Changing a nanobody against a Brassica U-box protein

A loop methionine is the most distinctive residue of this site on a U-box domain-containing protein from Brassica. Around its flexible, hydrophobic side chain lie mostly other loop residues, along with a tryptophan on a helix. All structures and binding outcomes here are computed, not measured experimentally.

Target sequence: MGTETYITVPSFFKCPISLDVMRSPVSLCTGVTYDRASIQRWLDGGNNTCPATMQVLRTKEFIPNLTLQRLIKAWSDSVGRYAAASPPPDPTLKEVNESLRRLSLEKDDC

Starting nanobody: QVQLQESGGGLVQAGGSLRLSCAVSGSIFSSYNVGWYRQAPGKQREFVASITTDGSTNYRDSVKGRFTISRDNAKNTVYLQMNSLKPEDTAVYYCNANNLEEIRRGIASAYWGQGTQVTVSS

Computed backbone of the complex, before any changes:
């Protein structure tokens, strides 16, 4: 009888900088999504690039990714029920990851 | 301490080719994203191309199909193959590197090379 204490965090829910589950996912014009605190620290350090793509940013404005935030919340709620009850269904992240990846557009400067 | 050194610049006629190199030393090369940027006199520095640690690439639209970025982890070097060069490609080309793990630790710095001149004559 083993314990089911291990939870695999989907990689798409992790901030590329912090490597933690994003609490406030925000998207740059490059289409890359970060946790707000992590990308804000990078920009406040005087940088004007997207760390993951290295593209130059014309604006430091970023947009909350509410869809991803809702997906993360739903996943997090499911994990909480797993620890308390029956095994949760595995989320199917392939379709979600493909949709989010399509939003990453190559641009000169954004 | 990470150091970047560009090489391979020079004078070339329009339609010609050059290959730029960016040698990275002083740390684990495979953990760095590397990008090329260029700056012409009187203009702002602009993005040209990048290659991530997983090998994904991004290109400025005006160079797509003409420029190819690649990395050789055994030589700790990133290359920018520039074909079909045009006079508007004339600039000082800089490489730049970042490491997402260093950024995570609060090191909000990117590493820049000193640049190599590319001049395309008509």
């Amino acid at each position: 009888m083993g314990t089911e204490t291990y939870i695999t965090v989907p990689s798409f829910f992790k901030c590329p900088i912090s490597l933690d589950v994003m609490r406030s996912p925000v998207s740059l014009c490059t289409g890359v999504t970060y946790d707000r605190a992590s990308i804000q620290r990078w920009l406040d350090g005087g940088n004007n690039t997207c760390p993951a793509t290295m593209q130059v940013l014309r604006t430091k404005e970023f947009i909350p990714n509410l869809t991803l935030q809702r997906l993360i919340k739903a996943w997090s709620d499911s994990v909480g029920r797993y620890a308390a009850a029956s095994p949760p269904p595995d989320p199917t992240l392939k379709e979600v990851n493909e949709s989010l990846r399509r939003l990453s557009l190559e641009k000169d400067d954004c | 301490q990470v150091q970047l050194q560009e090489s391979g610049g020079g004078l070339v006629q329009a339609g010609g080719s050059l290959r730029l190199s960016c040698a990275v030393s002083g740390s684990i090369f495979s953990s760095y994203n590397v990008g090329w940027y260029r700056q012409a006199p009187g203009k702002q520095r602009e993005f040209v191309a990048s290659i991530t640690t997983d090998g994904s690439t991004n290109y400025r639209d005006s160079v797509k199909g003409r420029f190819t970025i690649s990395r050789d982890n055994a030589k700790n070097t990133v290359y920018l193959q520039m074909n079909s060069l045009k006079p508007e490609d004339t600039a000082v080309y800089y490489c730049n590197a970042n490491n997402l793990e260093e950024i995570r630790r609060g090191i909000a710095s990117a590493y820049w090379g000193q640049g190599t001149q590319v001049t395309v004559s008509s």

Numbering runs sequentially along each chain and follows no antibody scheme. The methionine is target M54, and the nanobody approaches it with both its framework and its three variable loops, CDR1 to CDR3. Every change is made in the nanobody. Each mutant is built from and compared with the reference, the best design so far, which is initially the starting nanobody.

What does N98→F/L100→Y do in CDR3, where N98 hydrogen-bonds to the backbone of target P51 and L100 rests against target P16 and P51?

Result: The calculation strongly disfavors the pair and finds no reliable binding position. Phenylalanine cannot form the side-chain hydrogen bond, and two aromatic rings may crowd the prolines, but their effects cannot be separated.

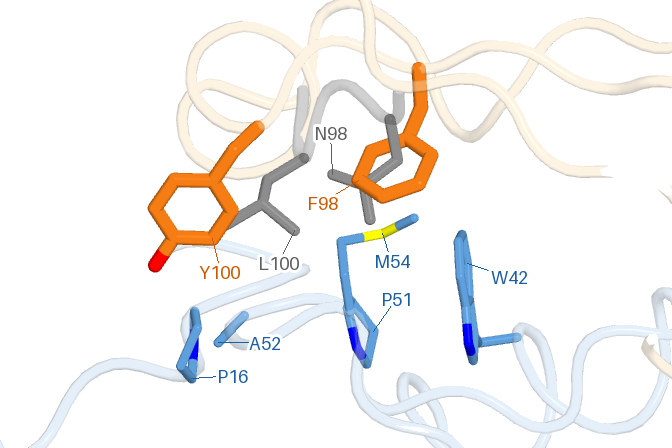
N98→F/L100→Y is shown with target P16, W42, P51, A52 and M54, with old side chains gray, new ones orange and target residues blue. Dashes in these pictures mark polar contacts in a single prediction; the description keeps to bonds found in a majority of the models.

How does S56→R fare, given that this CDR2 serine has no lasting contact with the target?

Result: It is predicted to weaken binding greatly, and the nanobody's placement becomes uncertain. The contacts do not explain why.

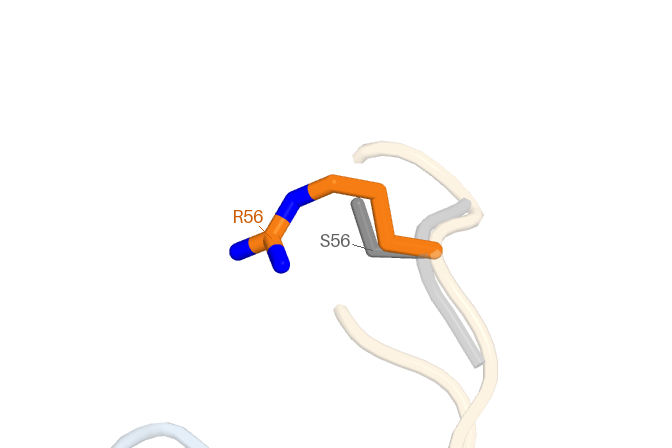
S56→R is overlaid on the reference complex, with no target residue near enough to draw.

In CDR1, N33 hydrogen-bonds to the backbone of target P51 and lies against target M54. What follows from N33→S?

Result: The mutant underperforms badly in silico, with no dependable docked structure. Serine is still polar but may be too short to make the same contacts.

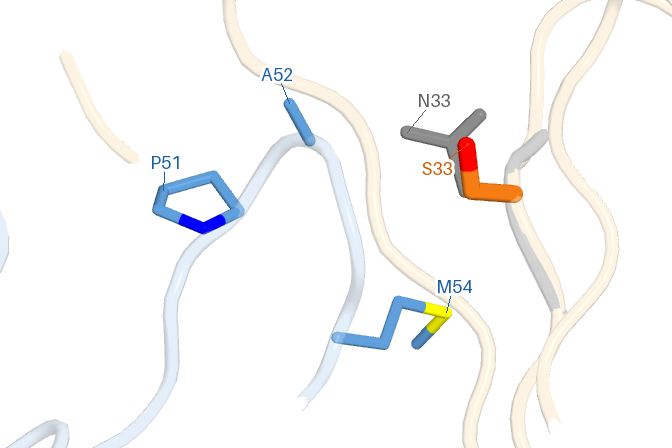
N33→S is overlaid on the reference complex beside target P51, A52 and M54.

G35 in CDR1 grazes target M54, while S50 in CDR2 contacts that methionine and hydrogen-bonds to the backbone of target T53. What does G35→P/S50→R do?

Result: It is predicted to destabilize the complex severely, leaving no clear binding mode. Proline could strain the nanobody backbone, or arginine could overfill the space by the target loop.

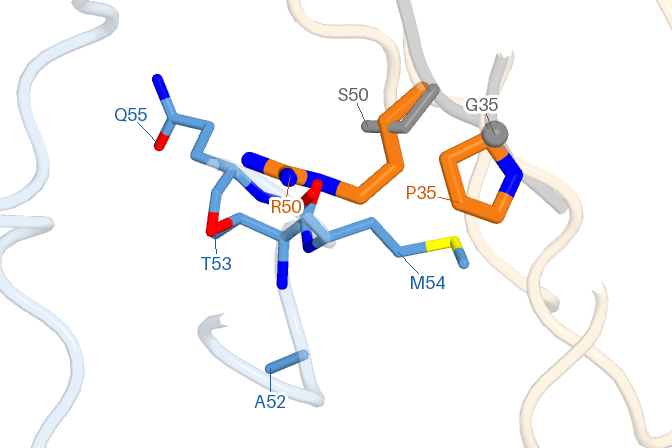
G35→P/S50→R is overlaid on the reference complex beside target A52, T53, M54 and Q55.

What about G35→Y/R104→D? G35 only brushes target M54, whereas R104 in CDR3 lies along target I17 and S18 and hydrogen-bonds through its own backbone to target R41.

Result: This pair is heavily disfavored by the calculation and cannot be placed reliably. Tyrosine may not fit where glycine sits, and aspartate lacks arginine's long carbon chain and reverses its charge. Either could be responsible.

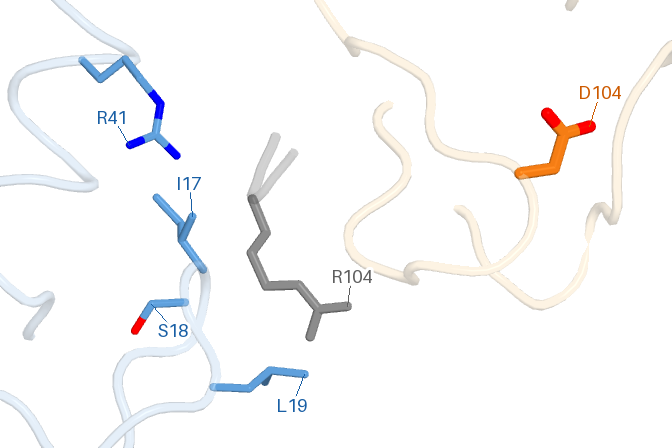
R104→D is overlaid on the reference complex beside target I17, S18, L19 and R41.

How does S50→N/Y59→N fare in CDR2, where S50 meets target T53 and M54 and Y59 makes marginal contact with target K107?

Result: Predicted binding weakens sharply, and no trustworthy arrangement emerges. Asparagine may not match serine's hydrogen-bond geometry, though losing the tyrosine could also matter.

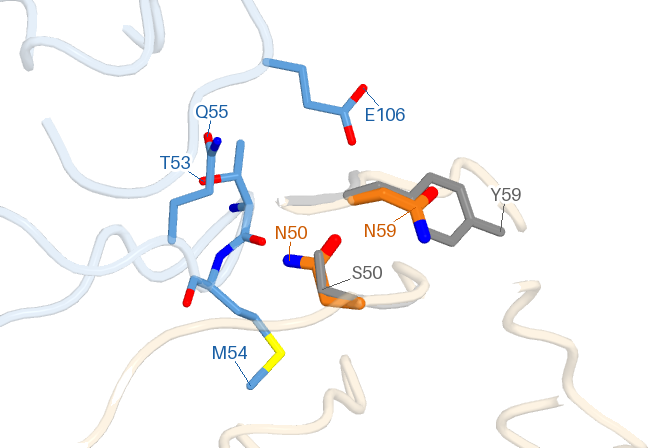
S50→N/Y59→N is overlaid on the reference complex beside target T53, M54, Q55 and E106.

What does S50→F do alone, replacing the serine that bonds to the backbone of target T53?

Result: It underperforms by a wide margin in silico, without a well-defined complex. Position 50 therefore matters in its own right, probably because a small hydroxyl-bearing side chain suits this close approach better than a large nonpolar ring.

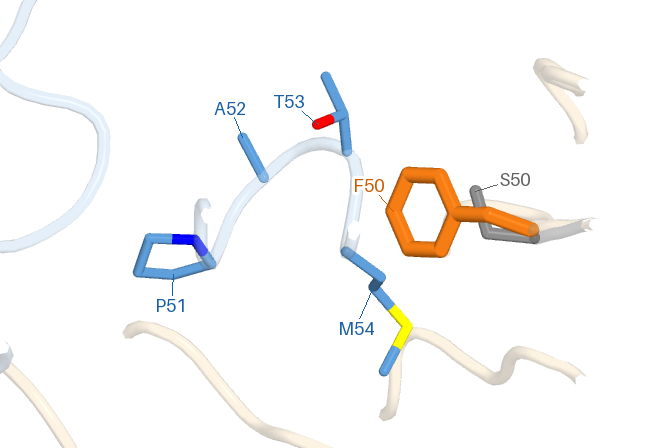
S50→F is overlaid on the reference complex beside target P51, A52, T53 and M54.

In CDR3, N96 grazes target M54 and R105 has no consistent target contact. What comes of N96→V/R105→L?

Result: The calculation strongly favors this mutant, which becomes the reference. V96 sits against target M54, while L105 has no regular partner. Nanobody N58, N98 and L100 gain contacts with target T53, M54 and A52, respectively, and nanobody I103 loses those with target I17 and P51. A nonpolar valine plausibly suits methionine better than an amide does, but neither change is tested alone.

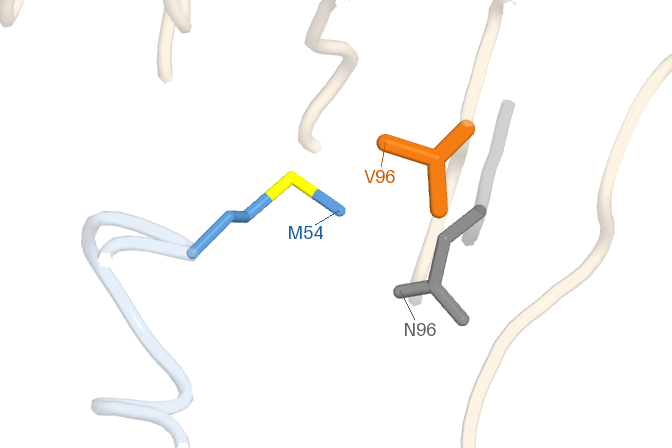
N96→V is shown with target M54.

N98 now touches target M54 as well as bonding to the backbone of target P51. What is the effect of N98→G?

Result: The change is predicted to destabilize the complex greatly, and the binding position is unresolved. Removing the amide likely costs both interactions, and glycine may also loosen CDR3.

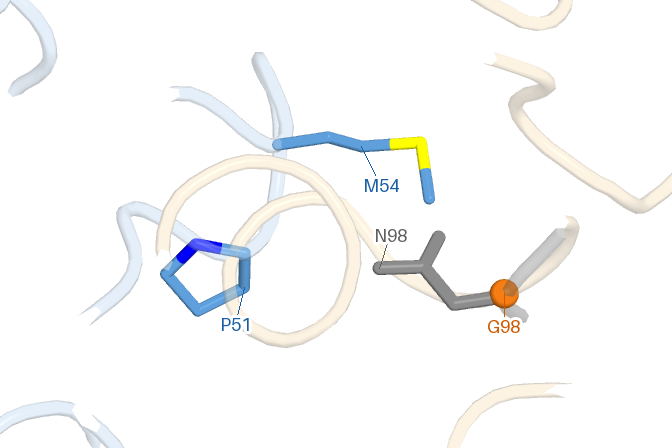
N98→G is overlaid on the reference complex beside target P51 and M54.

What happens with N99→D/I107→L, at two CDR3 positions that do not steadily touch the target?

Result: The mutant falls far below the reference in silico and has no reliable placement. Direct contacts offer no explanation, although an altered loop shape is possible.

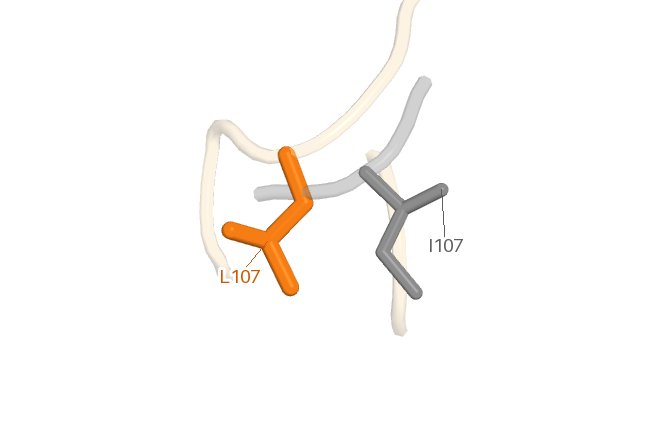
I107→L is overlaid on the reference complex, with no target residue near enough to draw.

In the current reference, N33 only skims target P51, A52 and M54. How does N33→V fare?

Result: It is strongly disfavored by the calculation. V33 presses against target A52 and M54, but nanobody S109 loses its contact with target W42. Since serine also fares poorly here, asparagine's particular shape and polarity may help seat the nanobody.

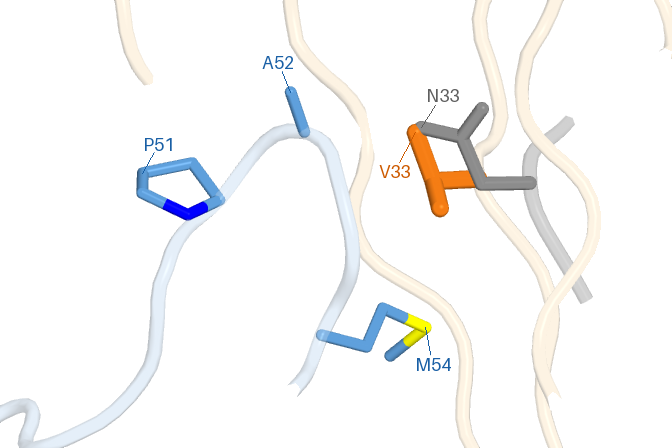
N33→V is shown with target P51, A52 and M54.

What does V96→N/N98→F do, when both outgoing residues contact target M54 and N98 also bonds to the backbone of target P51?

Result: It is predicted to weaken binding substantially, with no convincing docked structure. The likely costs are valine's nonpolar contact and the hydrogen bond from position 98, in unknown proportions.

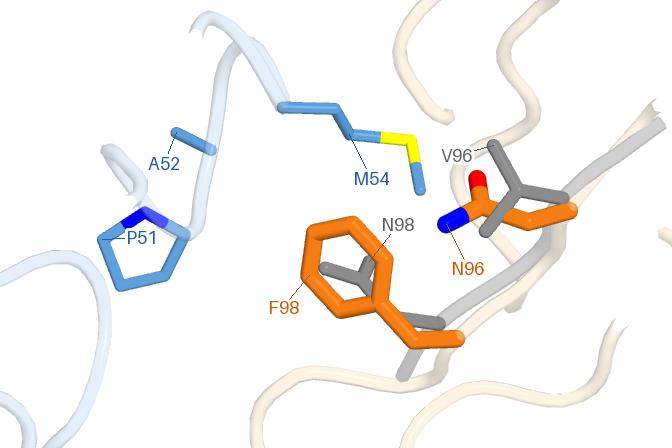
V96→N/N98→F is overlaid on the reference complex beside target P51, A52 and M54.

In CDR2, T52 lightly touches target A52 and S56 has no steady partner. What follows from T52→F/S56→R?

Result: The pair greatly underperforms in silico. F52 meets target M54 and Q55, R56 finds no lasting contact, and the nanobody shifts, separating its L100 from target A52. The ring may gain its contacts at the expense of the overall fit, but S56→R is also disfavored alone in the starting design.

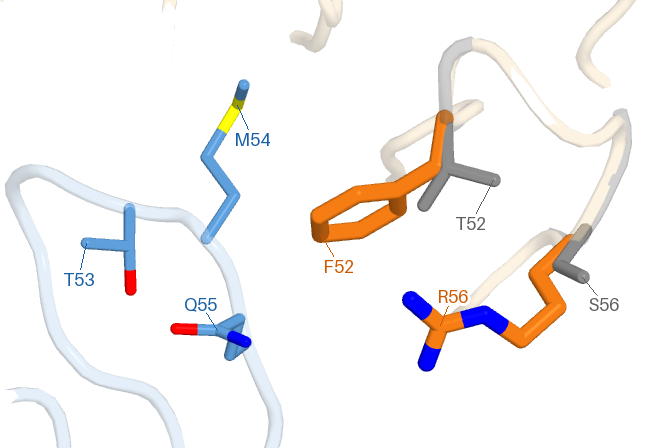
T52→F/S56→R is shown with target T53, M54 and Q55, with the reference nanobody overlaid on the mutant's position.

L100 lies against target P16, P51 and A52. What does L100→I do?

Result: A large destabilization of the complex is predicted. I100 makes no steady contact and the nanobody moves. Its Y37 loses target V56, its F47 loses target M54, and its S50 loses the bond to target T53. Isoleucine is the same size as leucine but branches nearer the backbone, so shape appears to matter here.

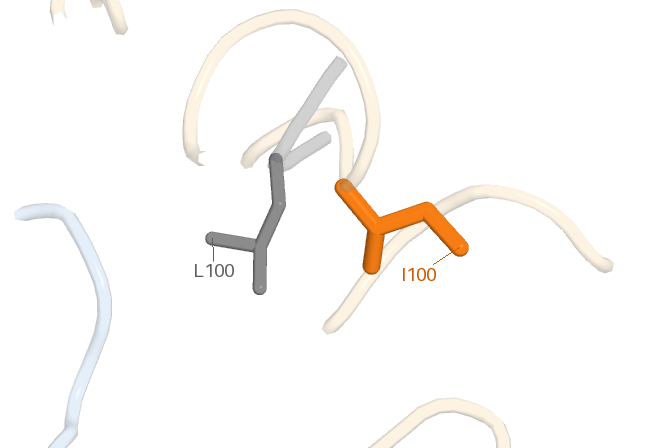
L100→I is shown with the reference nanobody overlaid on the mutant's position and no target residue near enough to draw.

Nanobody S50 and V96 both lie against target M54, and S50 also bonds to the backbone of target T53. How does S50→G/V96→S fare?

Result: The calculation heavily disfavors it and settles on no clear placement. Glycine lacks the hydroxyl for that bond, and serine offers the methionine less nonpolar surface than valine. Either loss, or both, could account for the outcome.

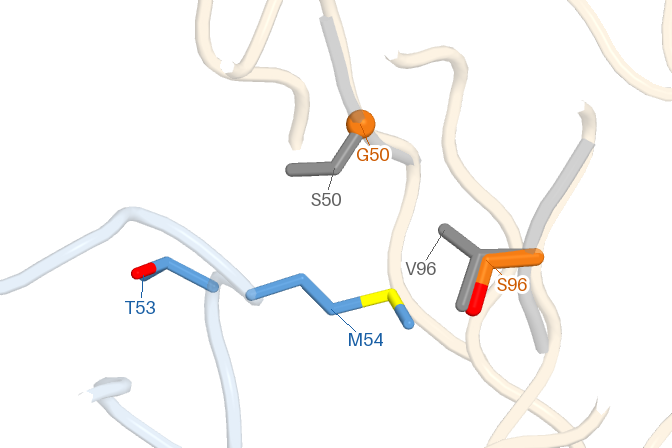
S50→G/V96→S is overlaid on the reference complex beside target T53 and M54.

N58 in CDR2 rests against target T53. What is the effect of N58→Y?

Result: It is predicted to strengthen binding, and the mutant becomes the reference, retaining V96 and L105. Y58 keeps the contact with target T53 and adds target Q55, probably because its broad ring covers more of the loop.

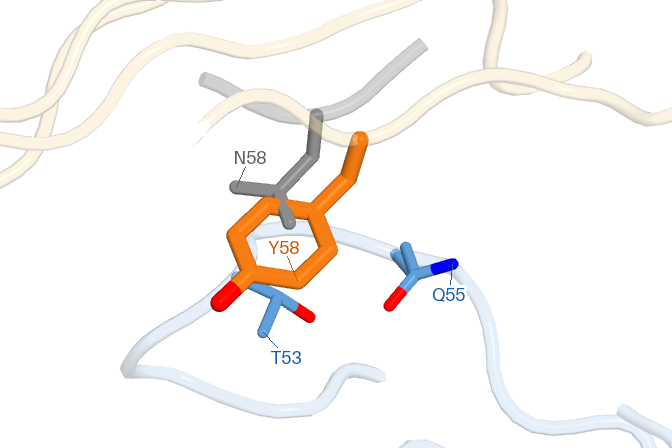
N58→Y is shown with target T53 and Q55.

In CDR3, A97 just reaches target M54 and S109 rests on target W42. What comes of A97→F/S109→E?

Result: The mutant underperforms severely in silico. F97 still only brushes target M54, and E109 skims target N47 instead of meeting the tryptophan. The ring may add bulk without useful contact, and a longer, charged side chain may fit poorly beside target W42.

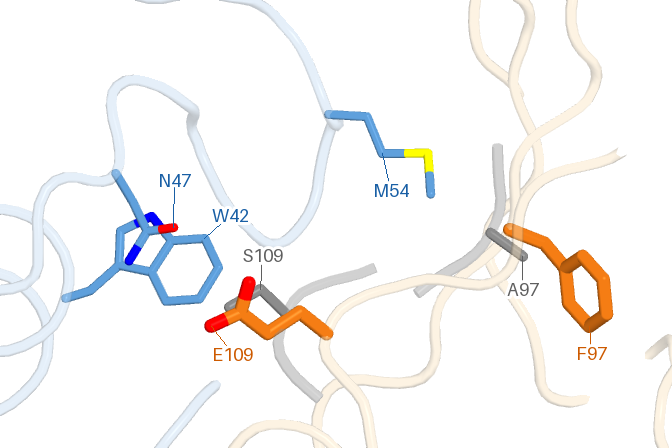
A97→F/S109→E is shown with target W42, N47 and M54.

What does V96→L/S109→G do, given that V96 contacts target M54 and S109 contacts target W42?

Result: Binding is predicted to weaken greatly. L96 remains against target M54, while G109 hardly reaches target W42. The reduced tryptophan contact may be the cause, or leucine may be too large for position 96.

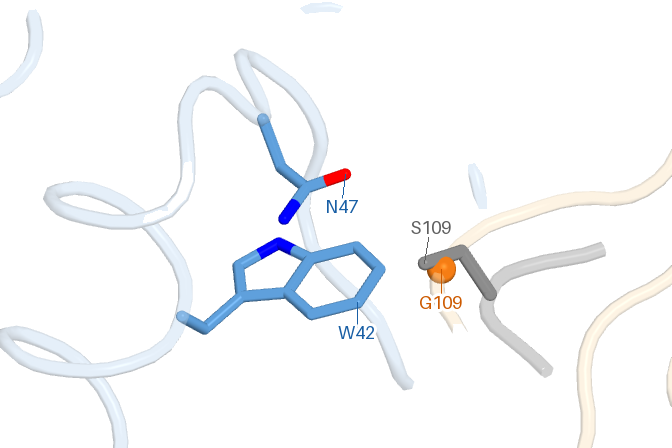
S109→G is shown with target W42 and N47.

Nanobody S50 and N98 hydrogen-bond to the backbones of target T53 and P51, respectively, and both touch target M54. What follows from S50→N/N98→S?

Result: The swap is predicted to destabilize the complex sharply, leaving the nanobody's position in doubt. Both side chains remain polar, which suggests that length and geometry also count at one or both positions.

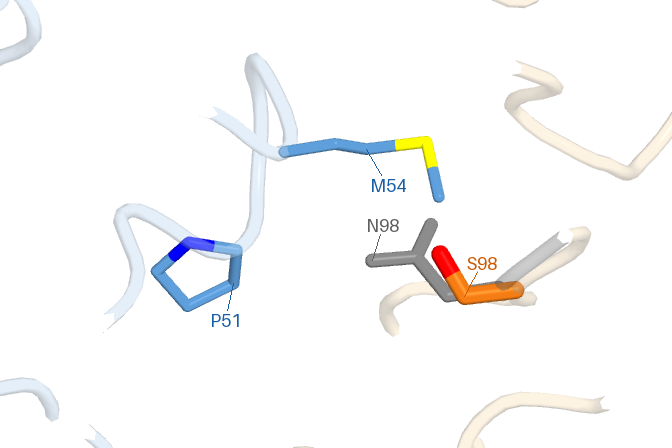
N98→S is overlaid on the reference complex beside target P51 and M54.

The best design overall carries N58→Y/N96→V/R105→L. The calculation strongly favors it over the starting nanobody, with moderate confidence in the predicted interface.

Final nanobody: QVQLQESGGGLVQAGGSLRLSCAVSGSIFSSYNVGWYRQAPGKQREFVASITTDGSTYYRDSVKGRFTISRDNAKNTVYLQMNSLKPEDTAVYYCVANNLEEIRLGIASAYWGQGTQVTVSS

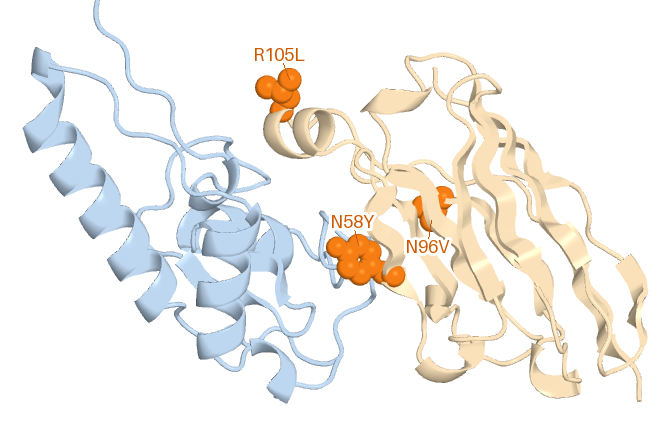
The whole complex is shown with the target pale blue, the nanobody pale orange and the side chains from N58→Y/N96→V/R105→L as orange spheres.

Against this target, the predictions favor a binder that surrounds target M54 and hydrogen-bonds to the backbone of its loop. Nanobody N33, F47, S50, V96 and N98 enclose the methionine, while Y37, S50 and N98 bond to the backbone at target M54, T53 and P51, respectively. The favored side chains are a small hydroxyl at 50, asparagine at 33 and 98, a broad aromatic ring at 58 and leucine at 100, against the target prolines. A compact nonpolar residue probably suits 96, although valine's gain cannot be separated from that of L105. Farther out, nanobody I103 and S109 cover target W42, and R104 lies along target I17 and S18.

The predictions argue against bulk at nanobody position 50, removing the amide at 33 or 98, and branching near the backbone at 100. An added contact does not guarantee a gain, as V33 shows. Even positions with no steady target contact call for care, since S56→R and N99→D/I107→L are both strongly disfavored.